The binder covered a surface made of an exposed strand edge, the loops beside it and a hydrophobic patch running from neighbouring strands onto a short helix. This surface belonged to the carbon storage regulator of Pseudomonas, and the binder was an 85-residue minibinder.

Target sequence: MRGLTLTRTTGQQIHLKVEEGISAEELLEELKAGIMITLLEYRSGGARINIQAPDCVGIGRPEYRTVEDMA

Starting design: GEEESLSDLEIILTADKGKLIIEIGYRKNGKNEYITFDISKLSVEDLKKQQKKVLKLISKSKHKKVHEALINSIFKSLYSIKENS

Structure prediction before any mutation:
């Protein structure tokens, strides 16, 4: 499966944000592929989520920028 | 100008007690404004209303074309989630 798969428990977040240094023209071109969010598992205790996005759209947790779930 | 950034737009997904909550934030005049909704409980028609609200929120962005493209791409994915659920 393309993209990044994340497991989130209740209250945990995924942030999507444009990476620094990309131009608007580059972002528009990259967005032709689109962004796809897929719920792989969805339960009261959490979710497993797949996000397919261009590399110029960063996927992370804002409080834990250095932890491995960003890569 | 340079003060207004492509990254002024942020999308946050939160799993919360059987809900999937979407927060779309936009930095405006140095402050973040958020539009928040639970896609697990909204109809497609409700999602269309949320999309219109977000497009209005970002309507004055200096990067409007790009920010709209990002928002439209996100919402296409949300409609797909509703279709497959």
């Amino acid at each position: 499966m393309r993209g990044l798969t994340l497991t989130r428990t209740t209250g945990q977040q995924i942030h999507l944000k444009v990476e620094e240094g990309i131009s608007a023209e580059e972002l528009l071109e990259e967005l032709k592929a689109g962004i796809m969010i897929t719920l792989l598992e969805y339960r009261s205790g959490g979710a497993r989520i797949n996000i397919q996005a261009p590399d110029c759209v960063g996927i992370g947790r804002p409080e834990y920028r250095t932890v491995e779930d960003m890569a | 100008g340079e003060e207004e950034s492509l990254s002024d737009l942020e999308i946050i997904l939160t799993a919360d007690k059987g809900k999937l909550i979407i927060e779309i934030g936009y930095r405006k005049n140095g402050k973040n404004e958020y539009i928040t909704f639970d896609i697990s409980k909204l109809s497609v028609e409700d999602l269309k209303k949320q999309q219109k609200k977000v497009l209005k929120l970002i309507s004055k962005s200096k990067h409007k074309k790009v920010h709209e493209a990002l928002i439209n791409s996100i919402f296409k994915s949300l409609y797909s989630i509703k279709e497959n659920s």

All structures and outcomes described here were computed from predictions of the binding interface, not measured.

At the start, the binder's first strand paired with the target's, Ile11 and Leu13 forming backbone hydrogen bonds with target Leu16 and Ile14. The binder's second helix laid Val66, Leu70, Ile74 and Ile81 across the hydrophobic patch, which included target Leu27, Leu28, Leu31, Ile35 and Ile37. Each round edited the best design so far and was compared with it.

## Round 1: L13S

Besides pairing through its backbone, binder Leu13 rested against target Leu16 and Ile37. With L13S, predicted affinity decreased sharply, and no reliable bound arrangement emerged. Serine can make the same backbone bonds, so the loss probably came from removing a hydrophobic anchor.

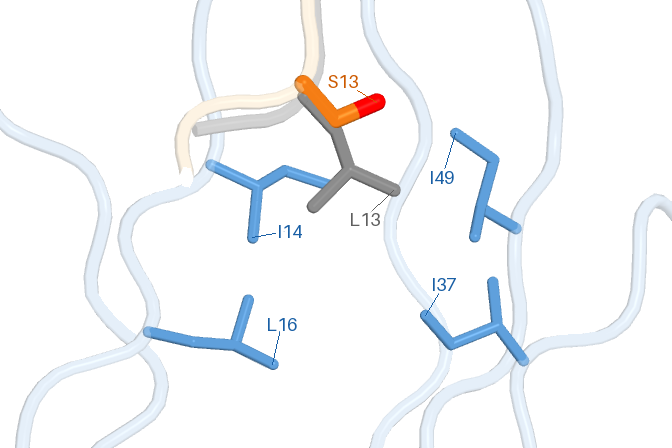
L13S is shown with the old side chain in gray, the new one in orange and target Ile14, Leu16, Ile37 and Ile49 in blue. Only one of the repeated predictions is pictured each time, with dashes for its possible hydrogen bonds; some don't hold up in repeat predictions, and the text doesn't count them.

## Round 2: E10H/L20F

Binder Glu10 hydrogen-bonded to target His15, and the backbone of binder Leu20 to target Tyr42. E10H/L20F left predicted affinity about the same and was not kept. Both bonds disappeared, as did binder Leu13's contact with target Leu16, but the phenylalanine met target Ile49, perhaps compensating.

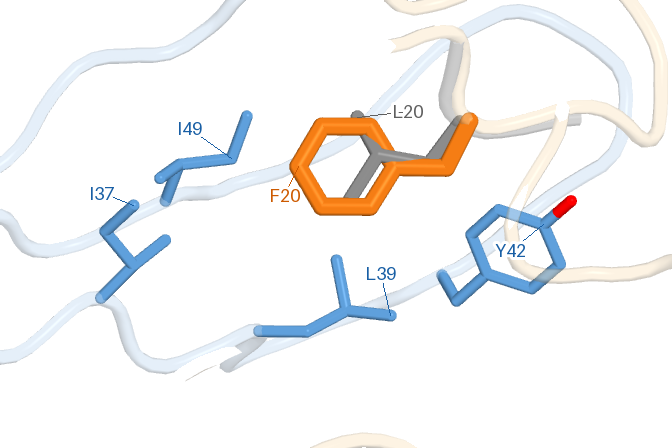
L20F is shown with target Ile37, Leu39, Tyr42 and Ile49.

## Round 3: L9I/I74E

Binder Leu9 only grazed target Leu16 and Lys17, whereas binder Ile74 lay against target Ile35. L9I/I74E was expected to be a far weaker binder and could not be placed with confidence. A charge in the hydrophobic patch was the likelier cause, although the edits were not separated.

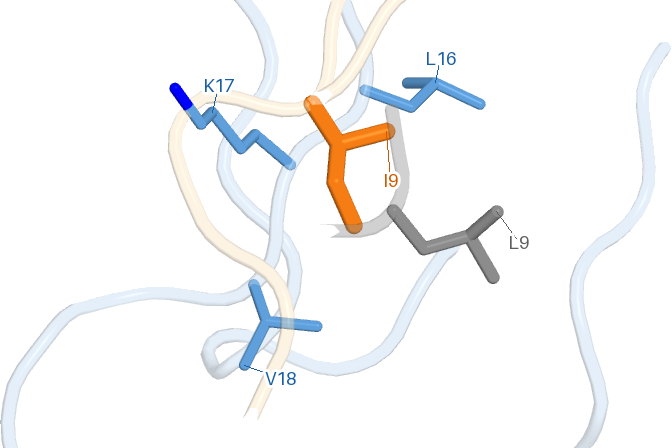
L9I is shown near target Leu16, Lys17 and Val18, with the variant laid onto the earlier design's pose.

## Round 4: A15R/K65L

Binder Ala15 shared a backbone hydrogen bond with target Gly11, and binder Lys65 leaned on target Leu28. Predicted affinity decreased with A15R/K65L, and the binding mode became uncertain. Arginine may have crowded the end of the strand, but either edit could have contributed.

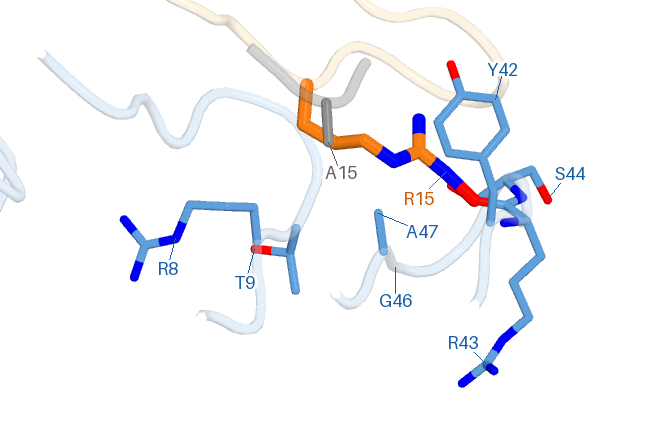
A15R is shown among target Arg8, Thr9, Tyr42 and Arg43.

## Round 5: I12H

In the binder's first strand, Ile12 lay across target Gln13 and His15. I12H decreased predicted affinity. The histidine retained only the His15 contact, while binder Ile11 lost its packing on target Leu16 and binder Lys19 its bond to target Tyr42. A polar ring may have covered this face less well.

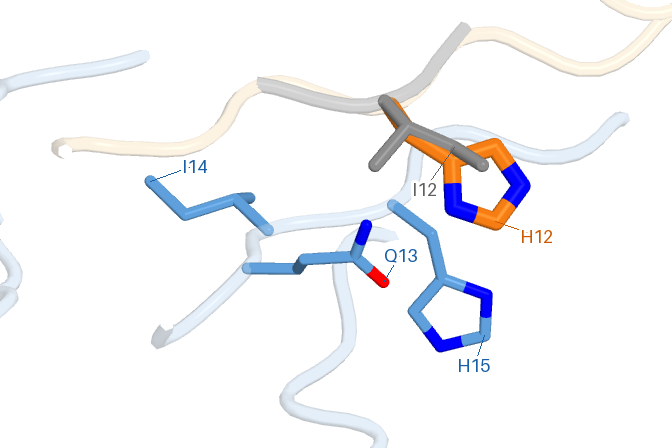
I12H is shown opposite target Gln13, Ile14 and His15.

## Round 6: K17P

Binder Lys17, in the loop after the first strand, brushed target Thr10 and Ser44. K17P increased predicted affinity and became the best design so far. Proline settled against target Ser44, binder Ala15 reached target Ile49, and binder Asp16 replaced Ala15 in bonding to target Gly11, though some nearby contacts were lost. Proline restricts the backbone and may have favored this arrangement without being essential to it.

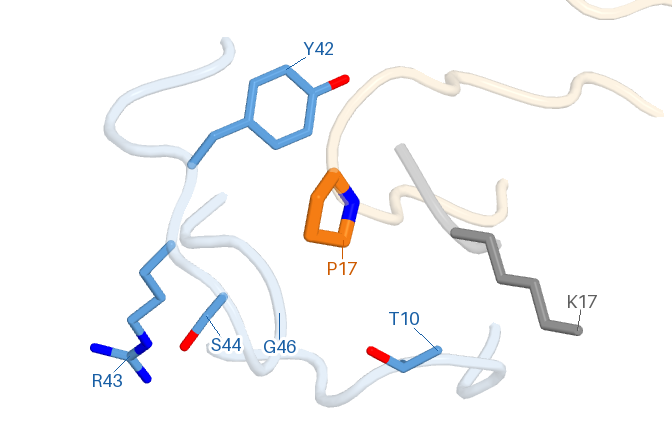
K17P is shown near target Thr10, Tyr42 and Ser44, with the old binder laid onto the new pose.

## Round 7: T14P/A15V

Binder Thr14 touched target Gly11, and binder Ala15 now touched target Ile49. Predicted affinity held steady with T14P/A15V, which was set aside. Valine contacted target Arg8 and Thr9 and made backbone bonds to Gly11 and Gln12. However, proline made little contact and binder Asp16 lost its hold on that loop, so gains and losses may have cancelled.

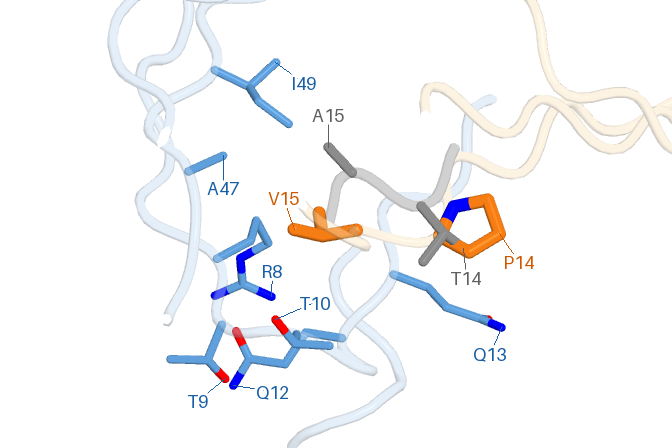
T14P/A15V is shown with target Arg8, Thr9, Gln12, Gln13 and Ile49.

## Round 8: S80E

Ser80, on the binder's second helix, had no lasting contact with the target. S80E made no appreciable difference to predicted affinity and was dropped. Glutamate only skimmed target Met36, suggesting a peripheral position.

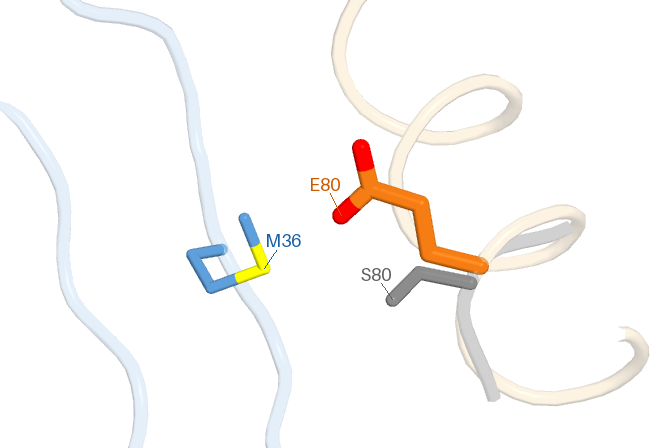
S80E is shown beside target Met36.

## Round 9: V66E

Binder Val66 sat against Ala24, Leu27 and Leu28 of the target helix. The V66E variant was expected to be a stronger binder, and the edit was carried forward with K17P. Glutamate kept the same partners. Binder Ser7 gained a hydrogen bond to the backbone of target Val18, while binder Leu6 left target Ile22 and Ala24. Glutamate's methylene groups plausibly preserved the packing while its charge reached solvent.

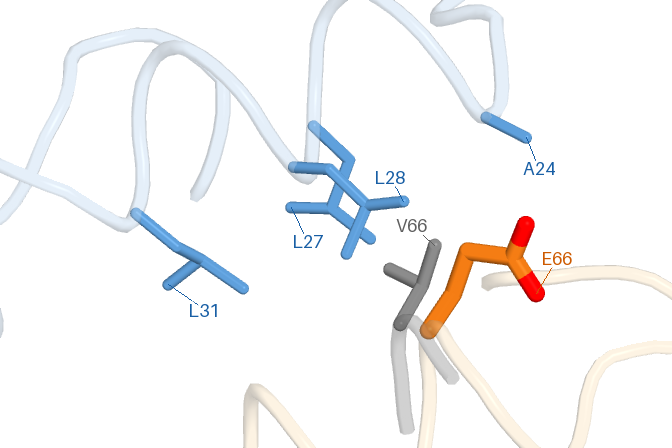
V66E is shown against target Ala24, Leu27, Leu28 and Leu31.

## Round 10: I12L

Binder Ile12 still spanned target Gln13 and His15. With I12L, predicted affinity was essentially unchanged, so isoleucine stayed. Leucine additionally reached target Pro62, and binder Leu13 packed against target Ile14. The extra contacts brought no evident benefit, and the two isomers seemed to serve equally well.

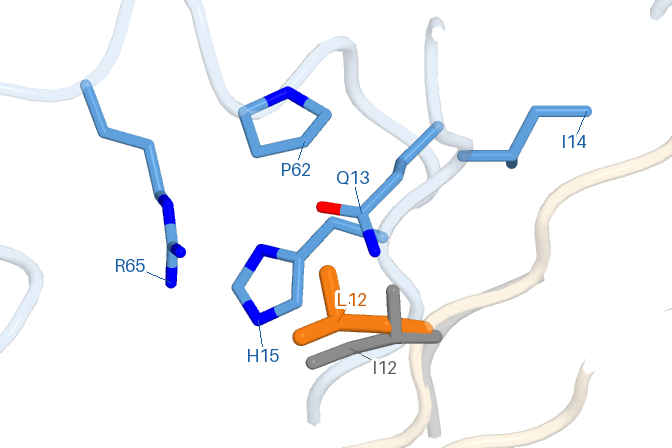
I12L is shown with target Gln13, His15, Pro62 and Arg65.

## Round 11: I12P

Binder Ile12, touching target Gln13 and His15, also lay between the residues that paired with the target's backbone. I12P caused a large decrease in predicted affinity and left no dependable pose. Proline lacks an amide hydrogen and fits poorly in mid-strand, so it probably distorted the pairing segment.

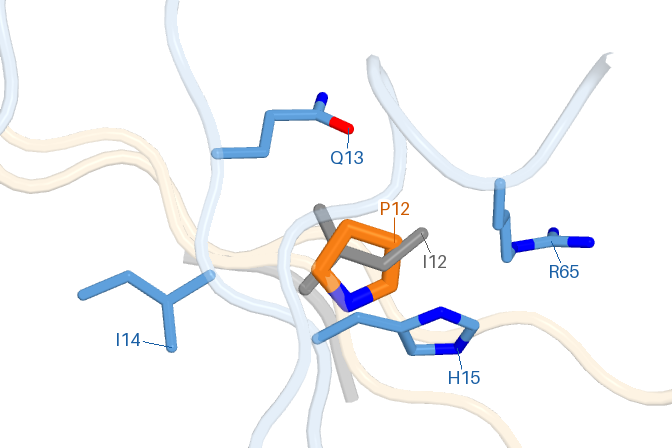
I12P is shown with target Gln13, Ile14, His15 and Arg65.

## Round 12: P17K

P17K restored the original lysine where binder Pro17 touched target Ser44. Predicted affinity hardly moved, and proline was retained. Lysine only brushed target Thr10, and binder Asp16 lost its bond to target Gly11. The contacts did not explain why proline had helped earlier yet was dispensable once V66E was present.

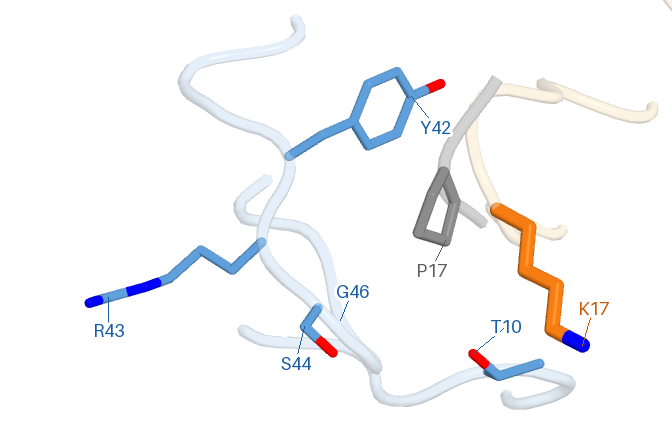
P17K is shown near target Thr10, Tyr42 and Ser44.

## Round 13: I12Y/E66W

Aromatic rings replaced binder Ile12, on target Gln13 and His15, and binder Glu66, on target Ala24, Leu27 and Leu28. I12Y/E66W was expected to be a much weaker binder. Tyrosine added target Pro62, as leucine had, but tryptophan lost target Leu28, and binder Ser7 lost its bond to target Val18. Tryptophan's bulk was a plausible cause, though the tyrosine could not be excluded.

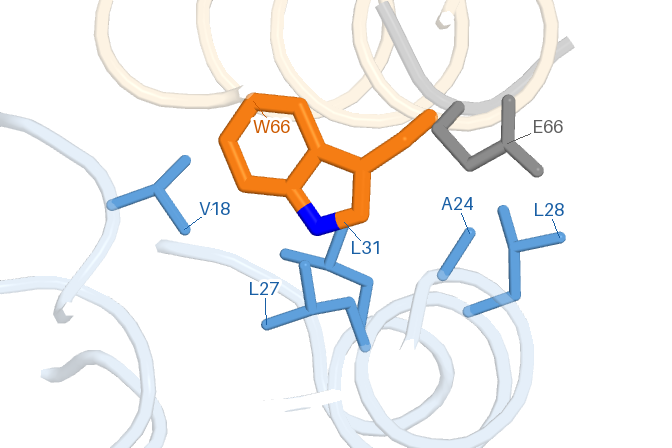
E66W is shown with target Val18, Ala24, Leu27 and Leu28.

## Round 14: P17D/S73N

Binder Pro17 contacted target Ser44, and binder Ser73 hydrogen-bonded to the backbone of target Ile35. P17D/S73N gave similar predicted affinity and was not adopted. Asparagine preserved that bond, and aspartate bonded to the backbone of target Gly45. Binder Ser7 and Asp16 switched partners, suggesting a roughly even exchange of polar contacts.

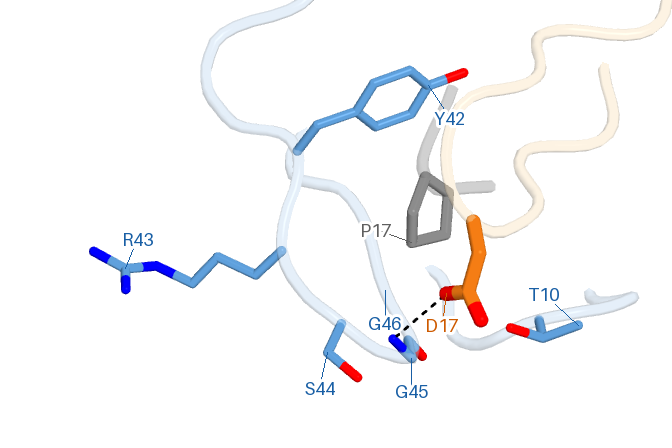
P17D is shown near target Thr10, Ser44 and Gly45.

## Round 15: K65Y

Binder Lys65 lay alongside target Leu28. K65Y left predicted affinity level, and lysine remained. The tyrosine scarcely reached Leu28, which suggested that this contact contributed little.

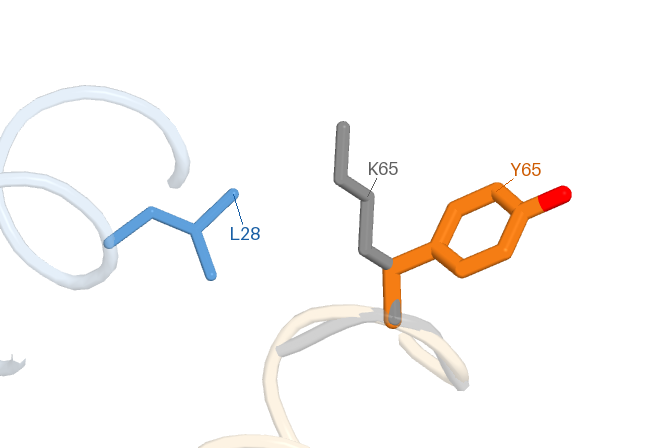
K65Y is shown beside target Leu28.

## Round 16: L6Y

Leu6, in the binder's opening loop, by now nestled against target Val18, Ser23 and Leu27. Predicted affinity decreased with L6Y. Tyrosine contacted target Val18, Ile22 and Leu27 and bonded to the backbone of Ala24, but binder Ser7 traded target Lys17 and Val18 for Glu20. The larger ring may have displaced the loop.

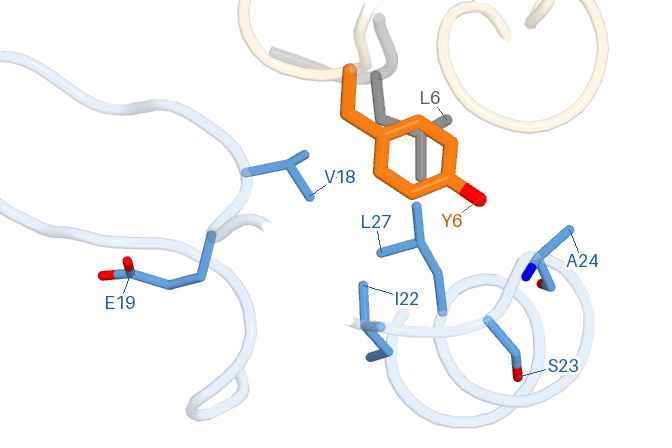
L6Y is shown among target Val18, Ile22, Ala24 and Leu27.

## Round 17: L6V/E23Q

L6V/E23Q shortened binder Leu6, which touched target Val18, Ser23 and Leu27, and neutralized binder Glu23, which grazed target Gln13. The variant was expected to be a weaker binder. Valine missed target Ser23 and binder Ser7 lost target Lys17, while glutamine remained marginal. Valine's shorter reach seemed the likelier cause, though it was not tested alone.

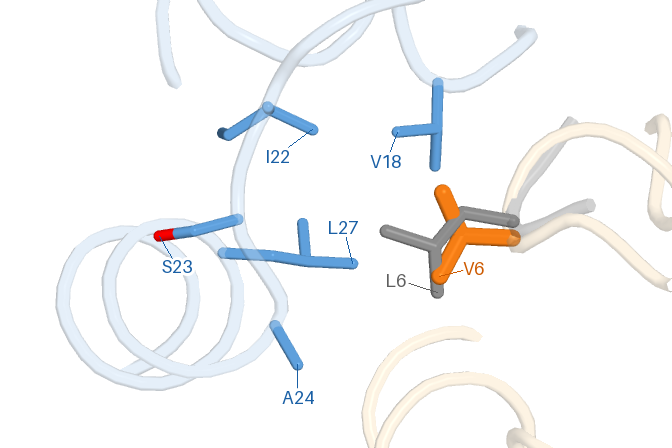
L6V is shown with target Val18, Ser23 and Leu27.

## Round 18: I12F/T14E

Binder Ile12 covered target Gln13 and His15, and binder Thr14 touched target Gly11. Predicted affinity increased with I12F/T14E, and both edits joined the best design so far. Phenylalanine extended to target Pro62, and glutamate hydrogen-bonded to the backbone of target Gly11. Binder Asp16 moved its bonding to target Thr10 and Gly46, and binder Leu13 shifted its packing from target Leu16 to Ile14. Broader nonpolar cover, the rearranged bonds or both could have been responsible.

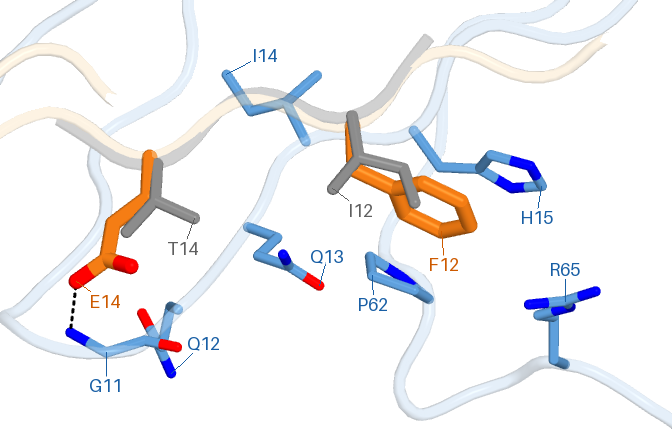
I12F/T14E is shown with target Gly11, Gln13, His15 and Pro62.

## Round 19: E45K

Glu45, on the binder's first helix, made no persistent contact with the target. E45K left predicted affinity much as it was and was not kept. Although binder Ile11 packed against target Leu16 in this variant, the lysine found no partner, probably lying too far away to matter.

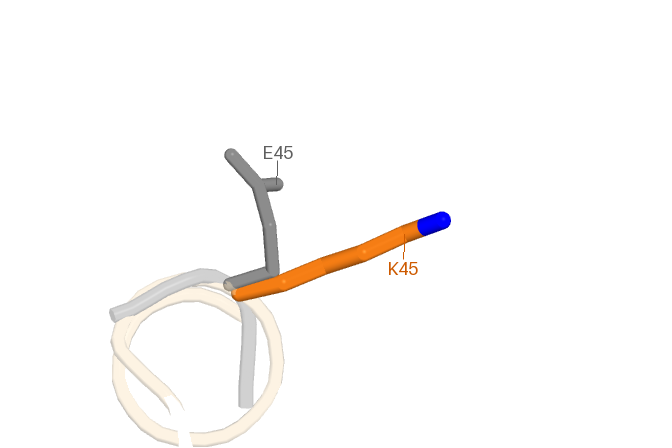
E45K is shown with no target residue close enough to be drawn.

## The best design and what the predictions favored

The best design overall came from round 18 and carried I12F/T14E/K17P/V66E. It was expected to be a far stronger binder than the starting design, and its interface was predicted with confidence.

Final design: GEEESLSDLEIFLEADPGKLIIEIGYRKNGKNEYITFDISKLSVEDLKKQQKKVLKLISKSKHKKEHEALINSIFKSLYSIKENS

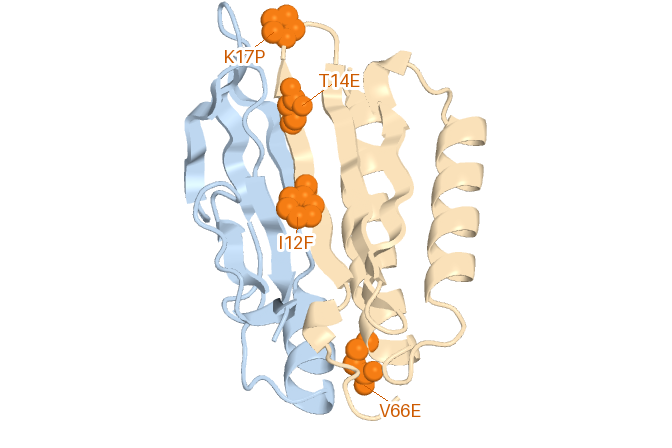
The whole final complex is shown with the target in pale blue, the binder in pale orange and the side chains that differ from the start as orange spheres.

Above all, the predictions favored a regular binder strand paired through positions 11 and 13 with target Leu16 and Ile14, with a hydrophobic side chain such as leucine at 13. Position 12 suited a nonpolar side chain over target Gln13 and His15. Isoleucine and leucine were comparable, and phenylalanine together with glutamate at 14 did best. Beyond these, a small nonpolar residue at 15 and a hydrogen-bonding Asp16 fitted near the target's loops. Proline at 17 helped initially but later proved replaceable.

Along the binder's second helix, the favored design kept Leu70, Ile74 and Ile81 on target Leu31, Ile35 and Ile37, with small polar residues at 73 and 77 bonding to the target's backbone. Against the target helix, glutamate was preferred to valine at binder position 66, and leucine fared best at 6. Binder positions 45, 65 and 80 offered little in the edits tried.

The predictions disfavored serine at binder position 13, proline or histidine at 12, and tyrosine at 6. With less certainty, because each came with another edit, they also argued against a charge at 74, arginine at 15, tryptophan at 66 and valine at 6.